# Side-chain swaps in a minibinder against a bacterial carbonic anhydrase

The target was a bacterial carbonic anhydrase, and the site was a surface where strands, helices and a short loop meet. The binder was a 70-residue miniprotein.

Target sequence: MNNIFTIPNDKLDMHECPLVVIKCIDFRFRQTDQEFVERCLGFDNFDLFAWPGAAKDVLKNNGFKTSFIEYVVAVSRGLHKVKKLLLLWHWDCGAYGGSKAFSSAEEEKAAYLKDISIVKDMLSKELPGDLEIIMAYSKIGPQGLEYCVVE

Starting binder: FPLSEAERLEIARRVDAASGVEDPSVISARMILFAAESLKRAGGAGLSDRQLRRRAFELLREVYRERRAQ

Predicted complex (target, then binder):
Amino acid sequence: MNNIFTIPNDKLDMHECPLVVIKCIDFRFRQTDQEFVERCLGFDNFDLFAWPGAAKDVLKNNGFKTSFIEYVVAVSRGLHKVKKLLLLWHWDCGAYGGSKAFSSAEEEKAAYLKDISIVKDMLSKELPGDLEIIMAYSKIGPQGLEYCVVE
Amino acid sequence: FPLSEAERLEIARRVDAASGVEDPSVISARMILFAAESLKRAGGAGLSDRQLRRRAFELLREVYRERRAQ
Repeated sequence: MNNIFTIPNDKLDMHECPLVVIKCIDFRFRQTDQEFVERCLGFDNFDLFAWPGAAKDVLKNNGFKTSFIEYVVAVSRGLHKVKKLLLLWHWDCGAYGGSKAFSSAEEEKAAYLKDISIVKDMLSKELPGDLEIIMAYSKIGPQGLEYCVVE
Repeated sequence: FPLSEAERLEIARRVDAASGVEDPSVISARMILFAAESLKRAGGAGLSDRQLRRRAFELLREVYRERRAQ
């Protein structure tokens, strides 16, 4: 046996976590999104729901929305005892046509904030009231990615 | 560790001053990290960095929710 890779994992006996994250599959943001959640928000354990245009697709795709809600309620909340849900938008999102579809950074931000508000209101009505919903987005800034939680 | 209301408000004031942000609806990652450092100095030296960041995030969310309700 010359090609076995062993990676230590100290989480194998864990069956609960505080957070479920929904985000886009966009590879450019995979590592930085994880760093934001772990290093800035302080969650080292979370379920992940990754889908093309994920947070926006909740508005446009009833089949995806239904499956997402069922997954969050049955698995994340029910089995893993998740109490918080993070919906994370990213900048230059293909589901919006990329940043080029906007005349300015201000218009791009406004489009995400509008959809964030609509999705938060909809999910607050459709998800159990003991789930806290957190909305956030990443923005491409001059020194790298900037992450913001929307209140 | 417990924080008095005065201590909580002081941390929020320091974050506002350091960030220069005037948008009351947004909490940036930089604000969270700054508040975590303030918590460490205010009595949280025994907490891990991850515990401090989570508590800082919750503190800022609470403050912002209170401001919006007023």

At the start, binder residues 25–29 lay along the target's Tyr147–Glu151 segment, held by backbone hydrogen bonds. The binder's second helix rested against target Cys40, while its third helix reached from target Asp44 to Glu132 and Glu151.

All structures, and all judgments of whether a swap strengthened, weakened or preserved binding, were computed rather than measured. Each mutant was built from and compared with the baseline, the best design so far.

## 1. p.Ser28Ile

With p.Ser28Ile in place, predicted binding fell. Ser28, in the binder's strand, had only grazed target Tyr147 and Cys148, and the mutant could not be placed reliably. A branched side chain may have crowded the neighbouring backbone pairing.

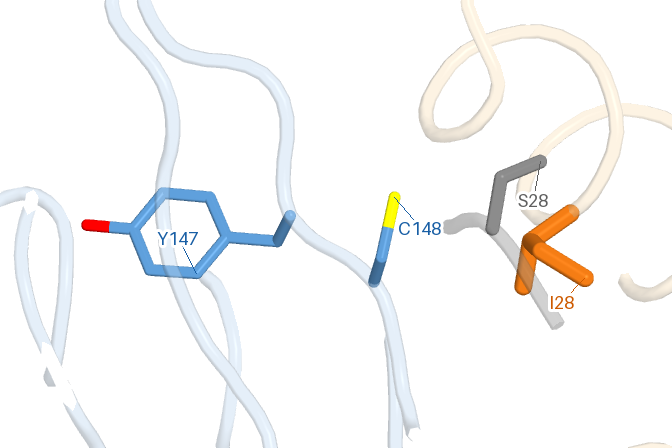
The p.Ser28Ile mutant overlaid on the baseline pose, with the old side chain gray, the new one orange, and target Tyr147 and Cys148 blue. The close-ups each come from a single predicted structure, whose polar contacts are dashed; only those that persist from model to model count as bonds in the text.

## 2. p.Val26Tyr and p.Phe57Tyr

The mutant carrying p.Val26Tyr and p.Phe57Tyr was predicted to bind far less strongly. Binder Val26 had touched target Cys148, while Phe57, on the third helix, had met target Leu41, Ile134 and Val149. No dependable pose remained. Either tyrosine could have been too large or polar for these hydrophobic contacts.

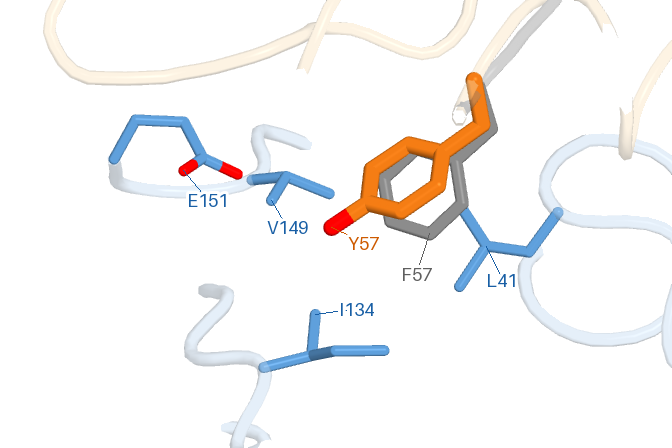
The p.Phe57Tyr swap overlaid on the baseline pose, beside target Leu41, Ile134, Val149 and Glu151.

## 3. p.Ile27Leu and p.Arg61Lys

The modelled interaction suffered with p.Ile27Leu and p.Arg61Lys, and the pose became uncertain. Binder Ile27 had paired its backbone with target Val149, and Arg61, on the third helix, had formed salt bridges to target Glu132 and Glu151. Lysine keeps the charge but has less hydrogen-bonding reach, although the strand swap could equally have been responsible.

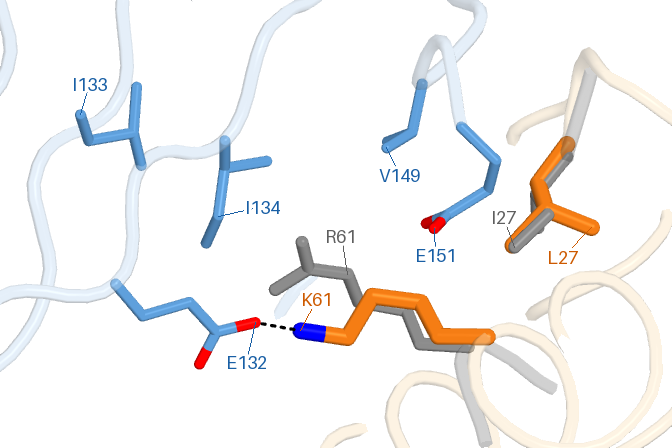
The p.Arg61Lys and p.Ile27Leu swaps near target Glu132, Ile133, Val149 and Glu151.

## 4. p.Phe57Arg

With p.Phe57Arg in place, computed binding dropped. The model no longer settled on a pose, plausibly because a charged group suited target Leu41, Ile134 and Val149 less well than the nonpolar ring had.

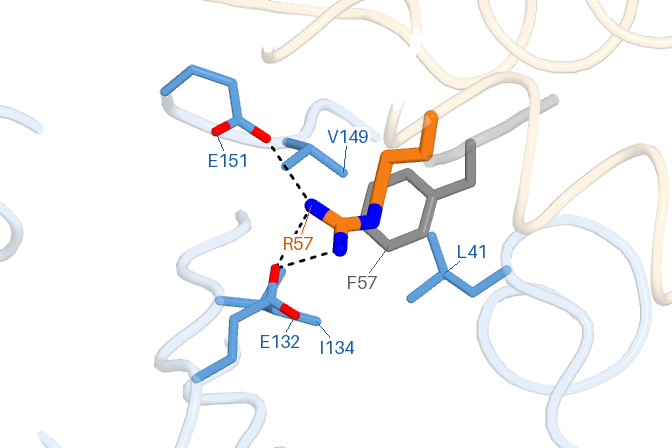
The p.Phe57Arg swap among target Leu41, Glu132, Ile134, Val149 and Glu151.

## 5. p.Ile11Leu

The p.Ile11Leu mutant was expected to bind less strongly. Ile11, in the binder's first helix, had made no consistent contact with the target, yet the mutant lacked a reliable pose. The contacts did not explain this result.

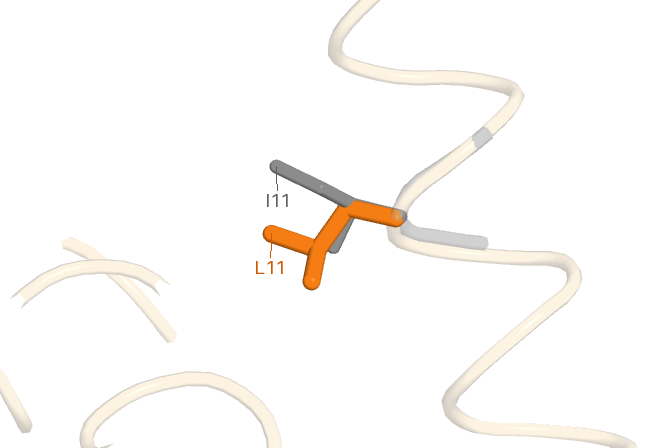
The p.Ile11Leu swap, with no target residue near enough to draw.

## 6. p.Arg61Ala

The predicted interaction between the target and the p.Arg61Ala mutant suffered. Alanine could supply neither arginine's salt bridges to target Glu132 and Glu151 nor its hydrogen bond to the target's Ile133 backbone. The pose became doubtful, suggesting that this network helped anchor the third helix.

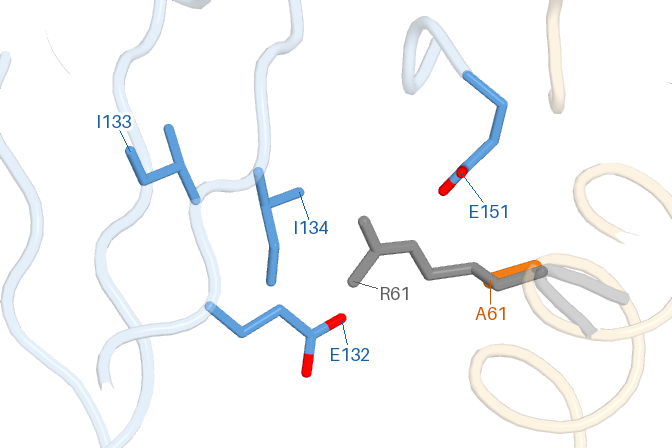
The p.Arg61Ala swap facing target Glu132, Ile133, Ile134 and Glu151.

## 7. p.Ile32Val

With p.Ile32Val in place, predicted binding declined. Ile32, on the binder's second helix, had only brushed target Cys40 and Leu41, and the mutant had no convincing placement. Shortening the side chain may have loosened the packing, though such faint contacts offered little evidence.

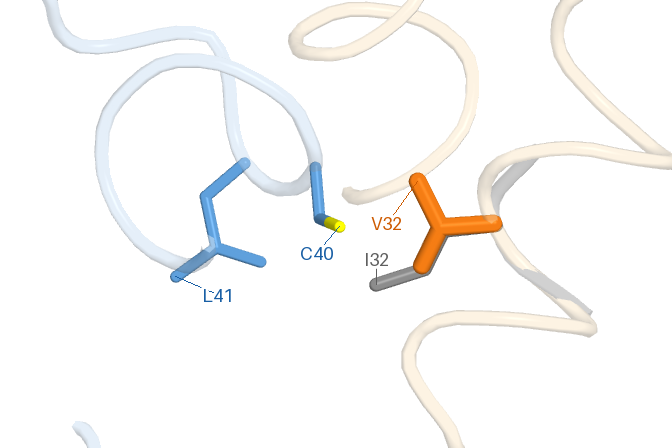
The p.Ile32Val swap next to target Cys40 and Leu41.

## 8. p.Phe57Asp

The p.Phe57Asp mutant was predicted to bind much less strongly, and no trustworthy pose emerged. Burying a carboxylate means stripping away its water, a cost that the target's nonpolar Leu41, Ile134 and Val149 presumably could not repay.

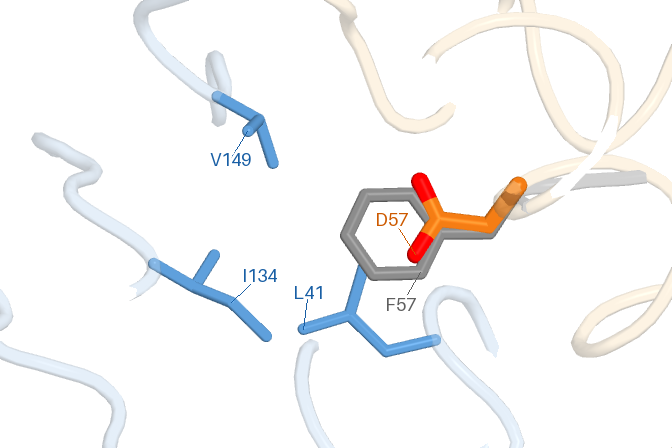
The p.Phe57Asp mutant overlaid on the baseline pose, with target Leu41, Ile134 and Val149.

## 9. p.Ser28Phe

The modelled interaction suffered badly with p.Ser28Phe. Serine's light touch on target Tyr147 and Cys148 gave way to an unresolved pose. Together with the isoleucine result, this suggested that the position tolerated hydrophobic bulk poorly.

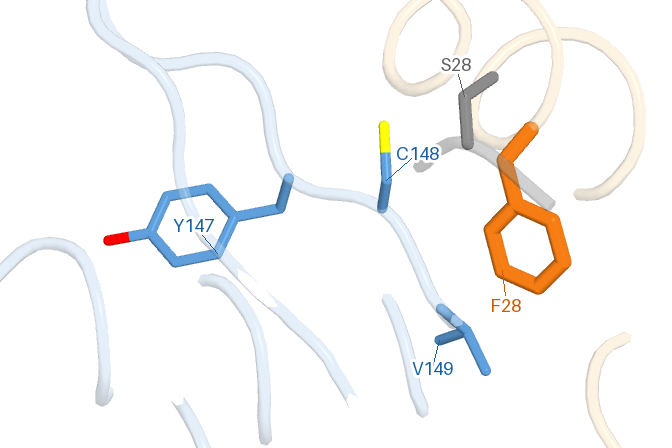
The p.Ser28Phe mutant overlaid on the baseline pose, along target Tyr147, Cys148 and Val149.

## 10. p.Phe57Leu

With p.Phe57Leu in place, predicted binding rose. Of phenylalanine's target partners, Leu41, Ile134 and Val149, leucine kept only Val149. Elsewhere, binder Ala29, Ile32 and Arg61 gained packing against target Tyr147, Cys40 and Ile134, respectively, while binder Arg65 lost its salt bridge to target Glu132.

A smaller side chain that was still hydrophobic may have let the rest of the binder settle closer, a reason to look beyond the swapped residue. This mutant replaced the starting design as the baseline.

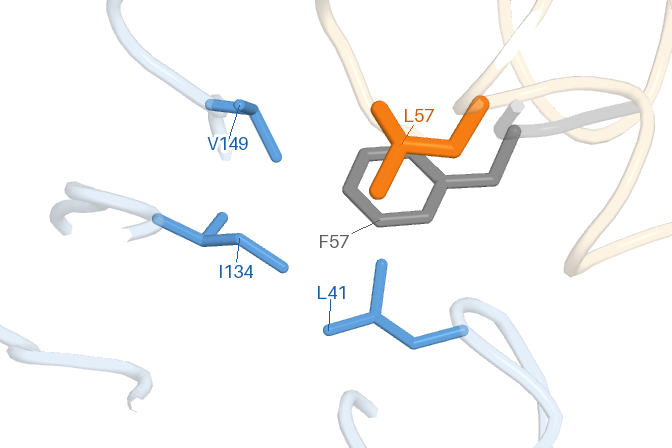
The p.Phe57Leu swap beside target Leu41, Ile134 and Val149.

## 11. p.Leu33Arg

The p.Leu33Arg mutant was expected to bind less strongly. Leu33, on the binder's second helix, had leaned against target Cys40, whereas arginine found no lasting partner. Losing that nonpolar contact was the likely cost.

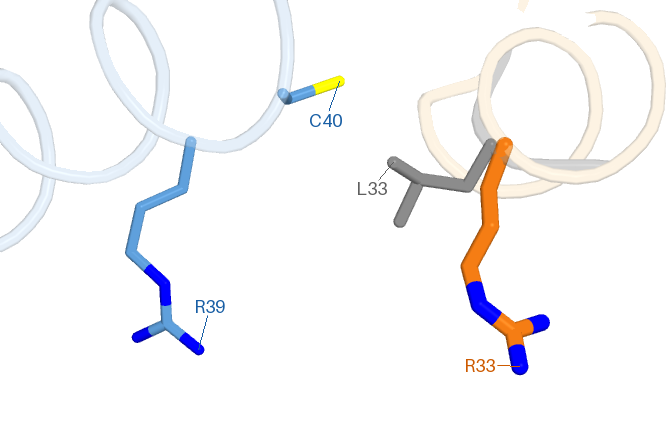
The p.Leu33Arg swap near target Arg39 and Cys40.

## 12. p.Ile27Phe and p.Ala29Val

The computed interaction suffered severely with p.Ile27Phe and p.Ala29Val. Binder Ile27 and Ala29 had made backbone hydrogen bonds to target Val149 and Tyr147, and Ala29 had also nestled against target Phe36 and Tyr147. The mutant could not be positioned with confidence. Extra bulk at either site may have pushed the backbones apart.

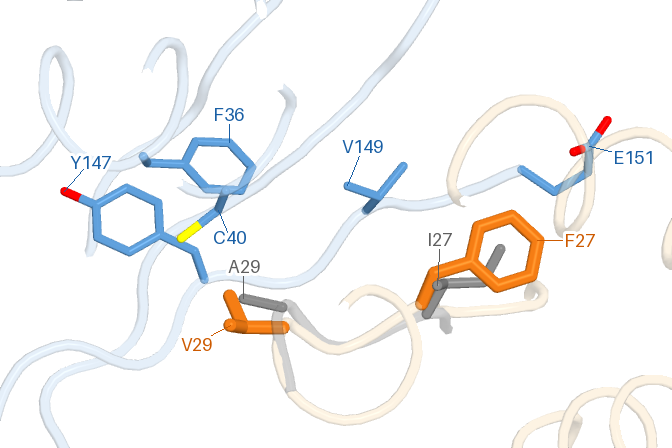
The p.Ala29Val and p.Ile27Phe swaps with target Phe36, Cys40, Tyr147 and Val149.

## 13. p.Ala29Ser

With p.Ala29Ser in place, predicted binding increased. This second-helix residue gave up its packing against target Phe36 and Tyr147, but kept its backbone pairing with Tyr147 and added a hydrogen bond to that residue's backbone. Serine's hydroxyl apparently reinforced the pairing while adding little bulk. Ser29 joined Leu57 in the baseline.

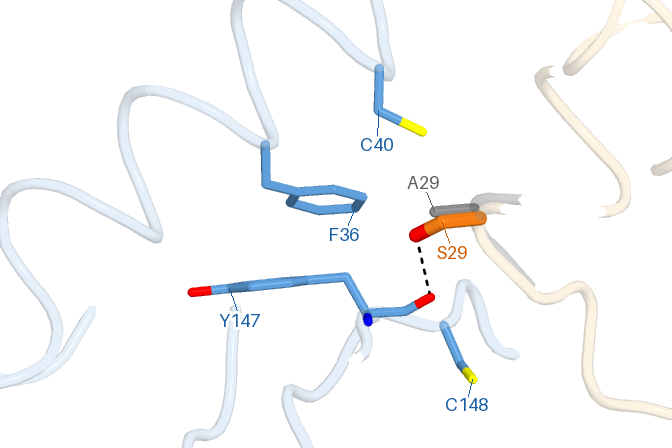
The p.Ala29Ser swap among target Phe36, Cys40, Tyr147 and Cys148.

## 14. p.Arg50Ser and p.Tyr64Phe

The mutant carrying p.Arg50Ser and p.Tyr64Phe, both on the third helix, was predicted to bind more strongly. Ser50 still touched target Gly42 but lost arginine's packing and salt bridge with target Asp44. Phe64 lay against target Glu151, as tyrosine had. Binder Ile27 and Arg53 gained packing against target Val149 and Leu41, respectively.

A better overall fit may have outweighed the lost salt bridge, but neither swap could be credited alone. Both entered the baseline.

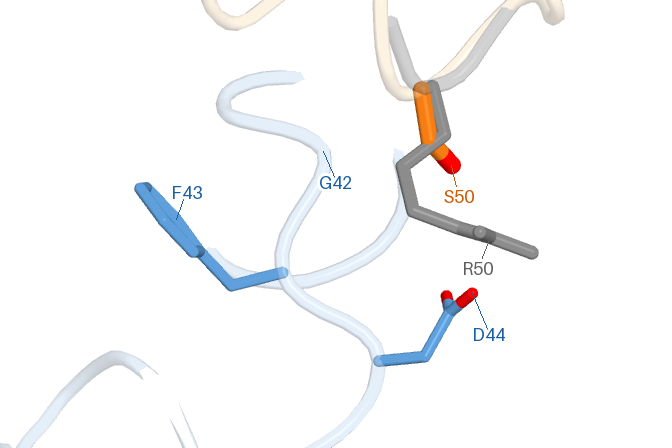
The p.Arg50Ser swap beside target Gly42, Phe43 and Asp44.

## 15. p.Ser29Ala and p.Leu33Glu

The predicted interaction suffered with p.Ser29Ala and p.Leu33Glu. Ala29 kept the backbone pairing and regained packing with target Tyr147, but lost serine's extra hydrogen bond. Glu33 did not hold leucine's contact with target Cys40. The earlier single swaps at these positions suggested that both losses contributed.

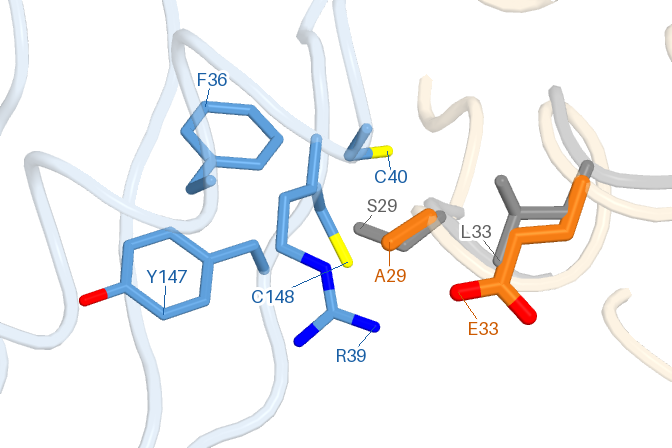
The p.Ser29Ala and p.Leu33Glu swaps near target Phe36, Arg39, Cys40 and Tyr147.

## 16. p.Asp23Val

With p.Asp23Val in place, computed binding fell sharply. In the baseline, Asp23 reached from a binder loop to form a salt bridge with target Lys109. Uncharged valine left the pose undetermined, so that charge pair, or aspartate's influence on the loop's shape, probably mattered.

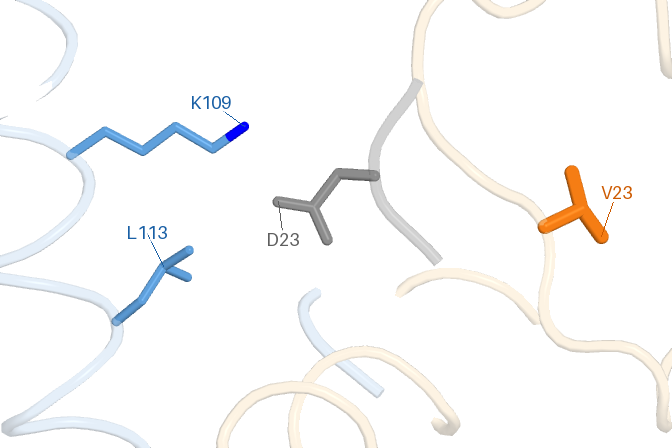
The p.Asp23Val mutant overlaid on the baseline pose, with target Lys109 and Leu113.

## 17. p.Ser29Met and p.Arg61Phe

The mutant carrying p.Ser29Met and p.Arg61Phe was expected to bind far less strongly, and it had no credible pose. Methionine lacked the hydroxyl that had bonded to target Tyr147, and phenylalanine could not reproduce arginine's polar links to target Glu132, Ile133 and Glu151. Either loss might have sufficed.

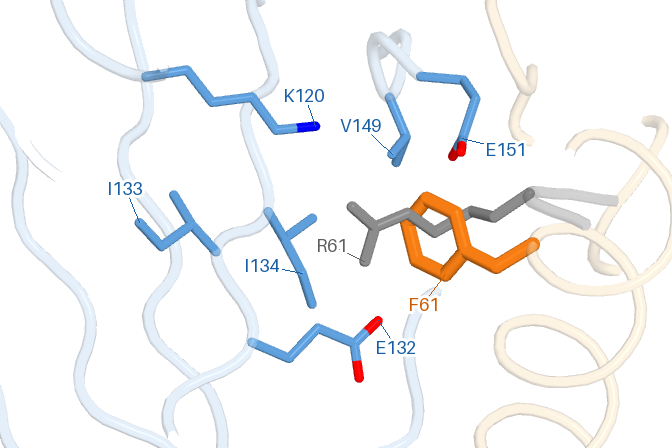
The p.Arg61Phe swap among target Lys120, Glu132, Ile133, Ile134 and Glu151.

## 18. p.Ser25Thr

The modelled interaction was essentially unaffected by p.Ser25Thr. This binder loop residue kept its backbone hydrogen bond to target Glu151, which presumably had little use for an added methyl group. Binder Arg53 traded packing against target Leu41 for Arg39. The baseline retained serine.

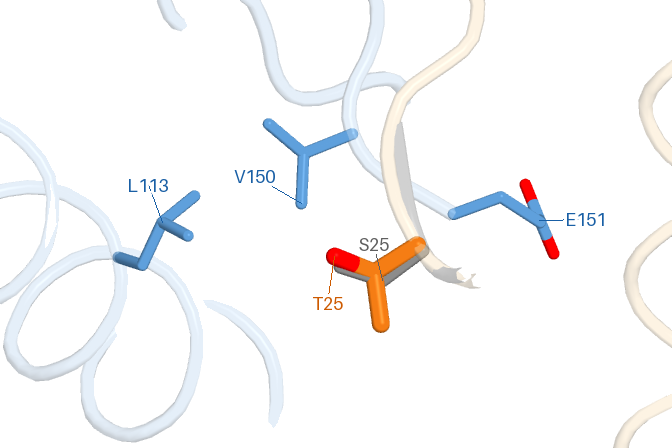
The p.Ser25Thr swap near target Leu113, Val150 and Glu151.

## The final design and what the target wanted

The best design was mutant 14, which carried p.Ala29Ser, p.Arg50Ser, p.Phe57Leu and p.Tyr64Phe. It was predicted to bind far better than the starting design, with a confidently modelled interface.

Final binder: FPLSEAERLEIARRVDAASGVEDPSVISSRMILFAAESLKRAGGAGLSDSQLRRRALELLREVFRERRAQ

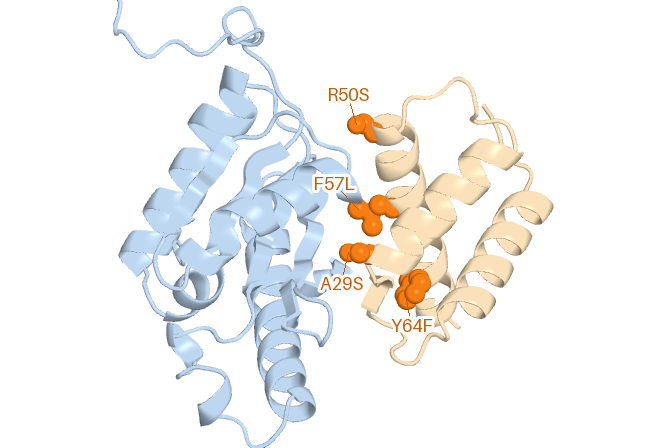
The whole final complex, with the target pale blue, the binder pale orange, and side chains that differ from the start as orange spheres.

The predictions favored backbone pairing of binder positions 25, 27 and 29 with target Glu151, Val149 and Tyr147. Serine or threonine served at 25, while serine did best among the residues tried at 28 and 29. Binder Val26 and Ile27 added packing but were never swapped alone.

In the hydrophobic centre, the predictions favored binder Leu57 against target Val149, and binder Ile32 and Leu33 against target Cys40. Around it, they favored complementary charges: binder Asp23 opposite target Lys109, and binder Arg61 bridging target Glu132 and Glu151. Binder Arg53, Arg54, Glu58, Arg65 and Arg68 made further polar contacts that went untested, and Ser50 and Phe64 were supported only as a pair.

The swaps to avoid, by these predictions, were those that put hydrophobic bulk at binder position 28, brought charge to 33 or 57, shortened Ile32, or replaced Asp23 or Arg61 with a nonpolar residue. Even leucine in place of Ile11, away from the interface, was disfavored.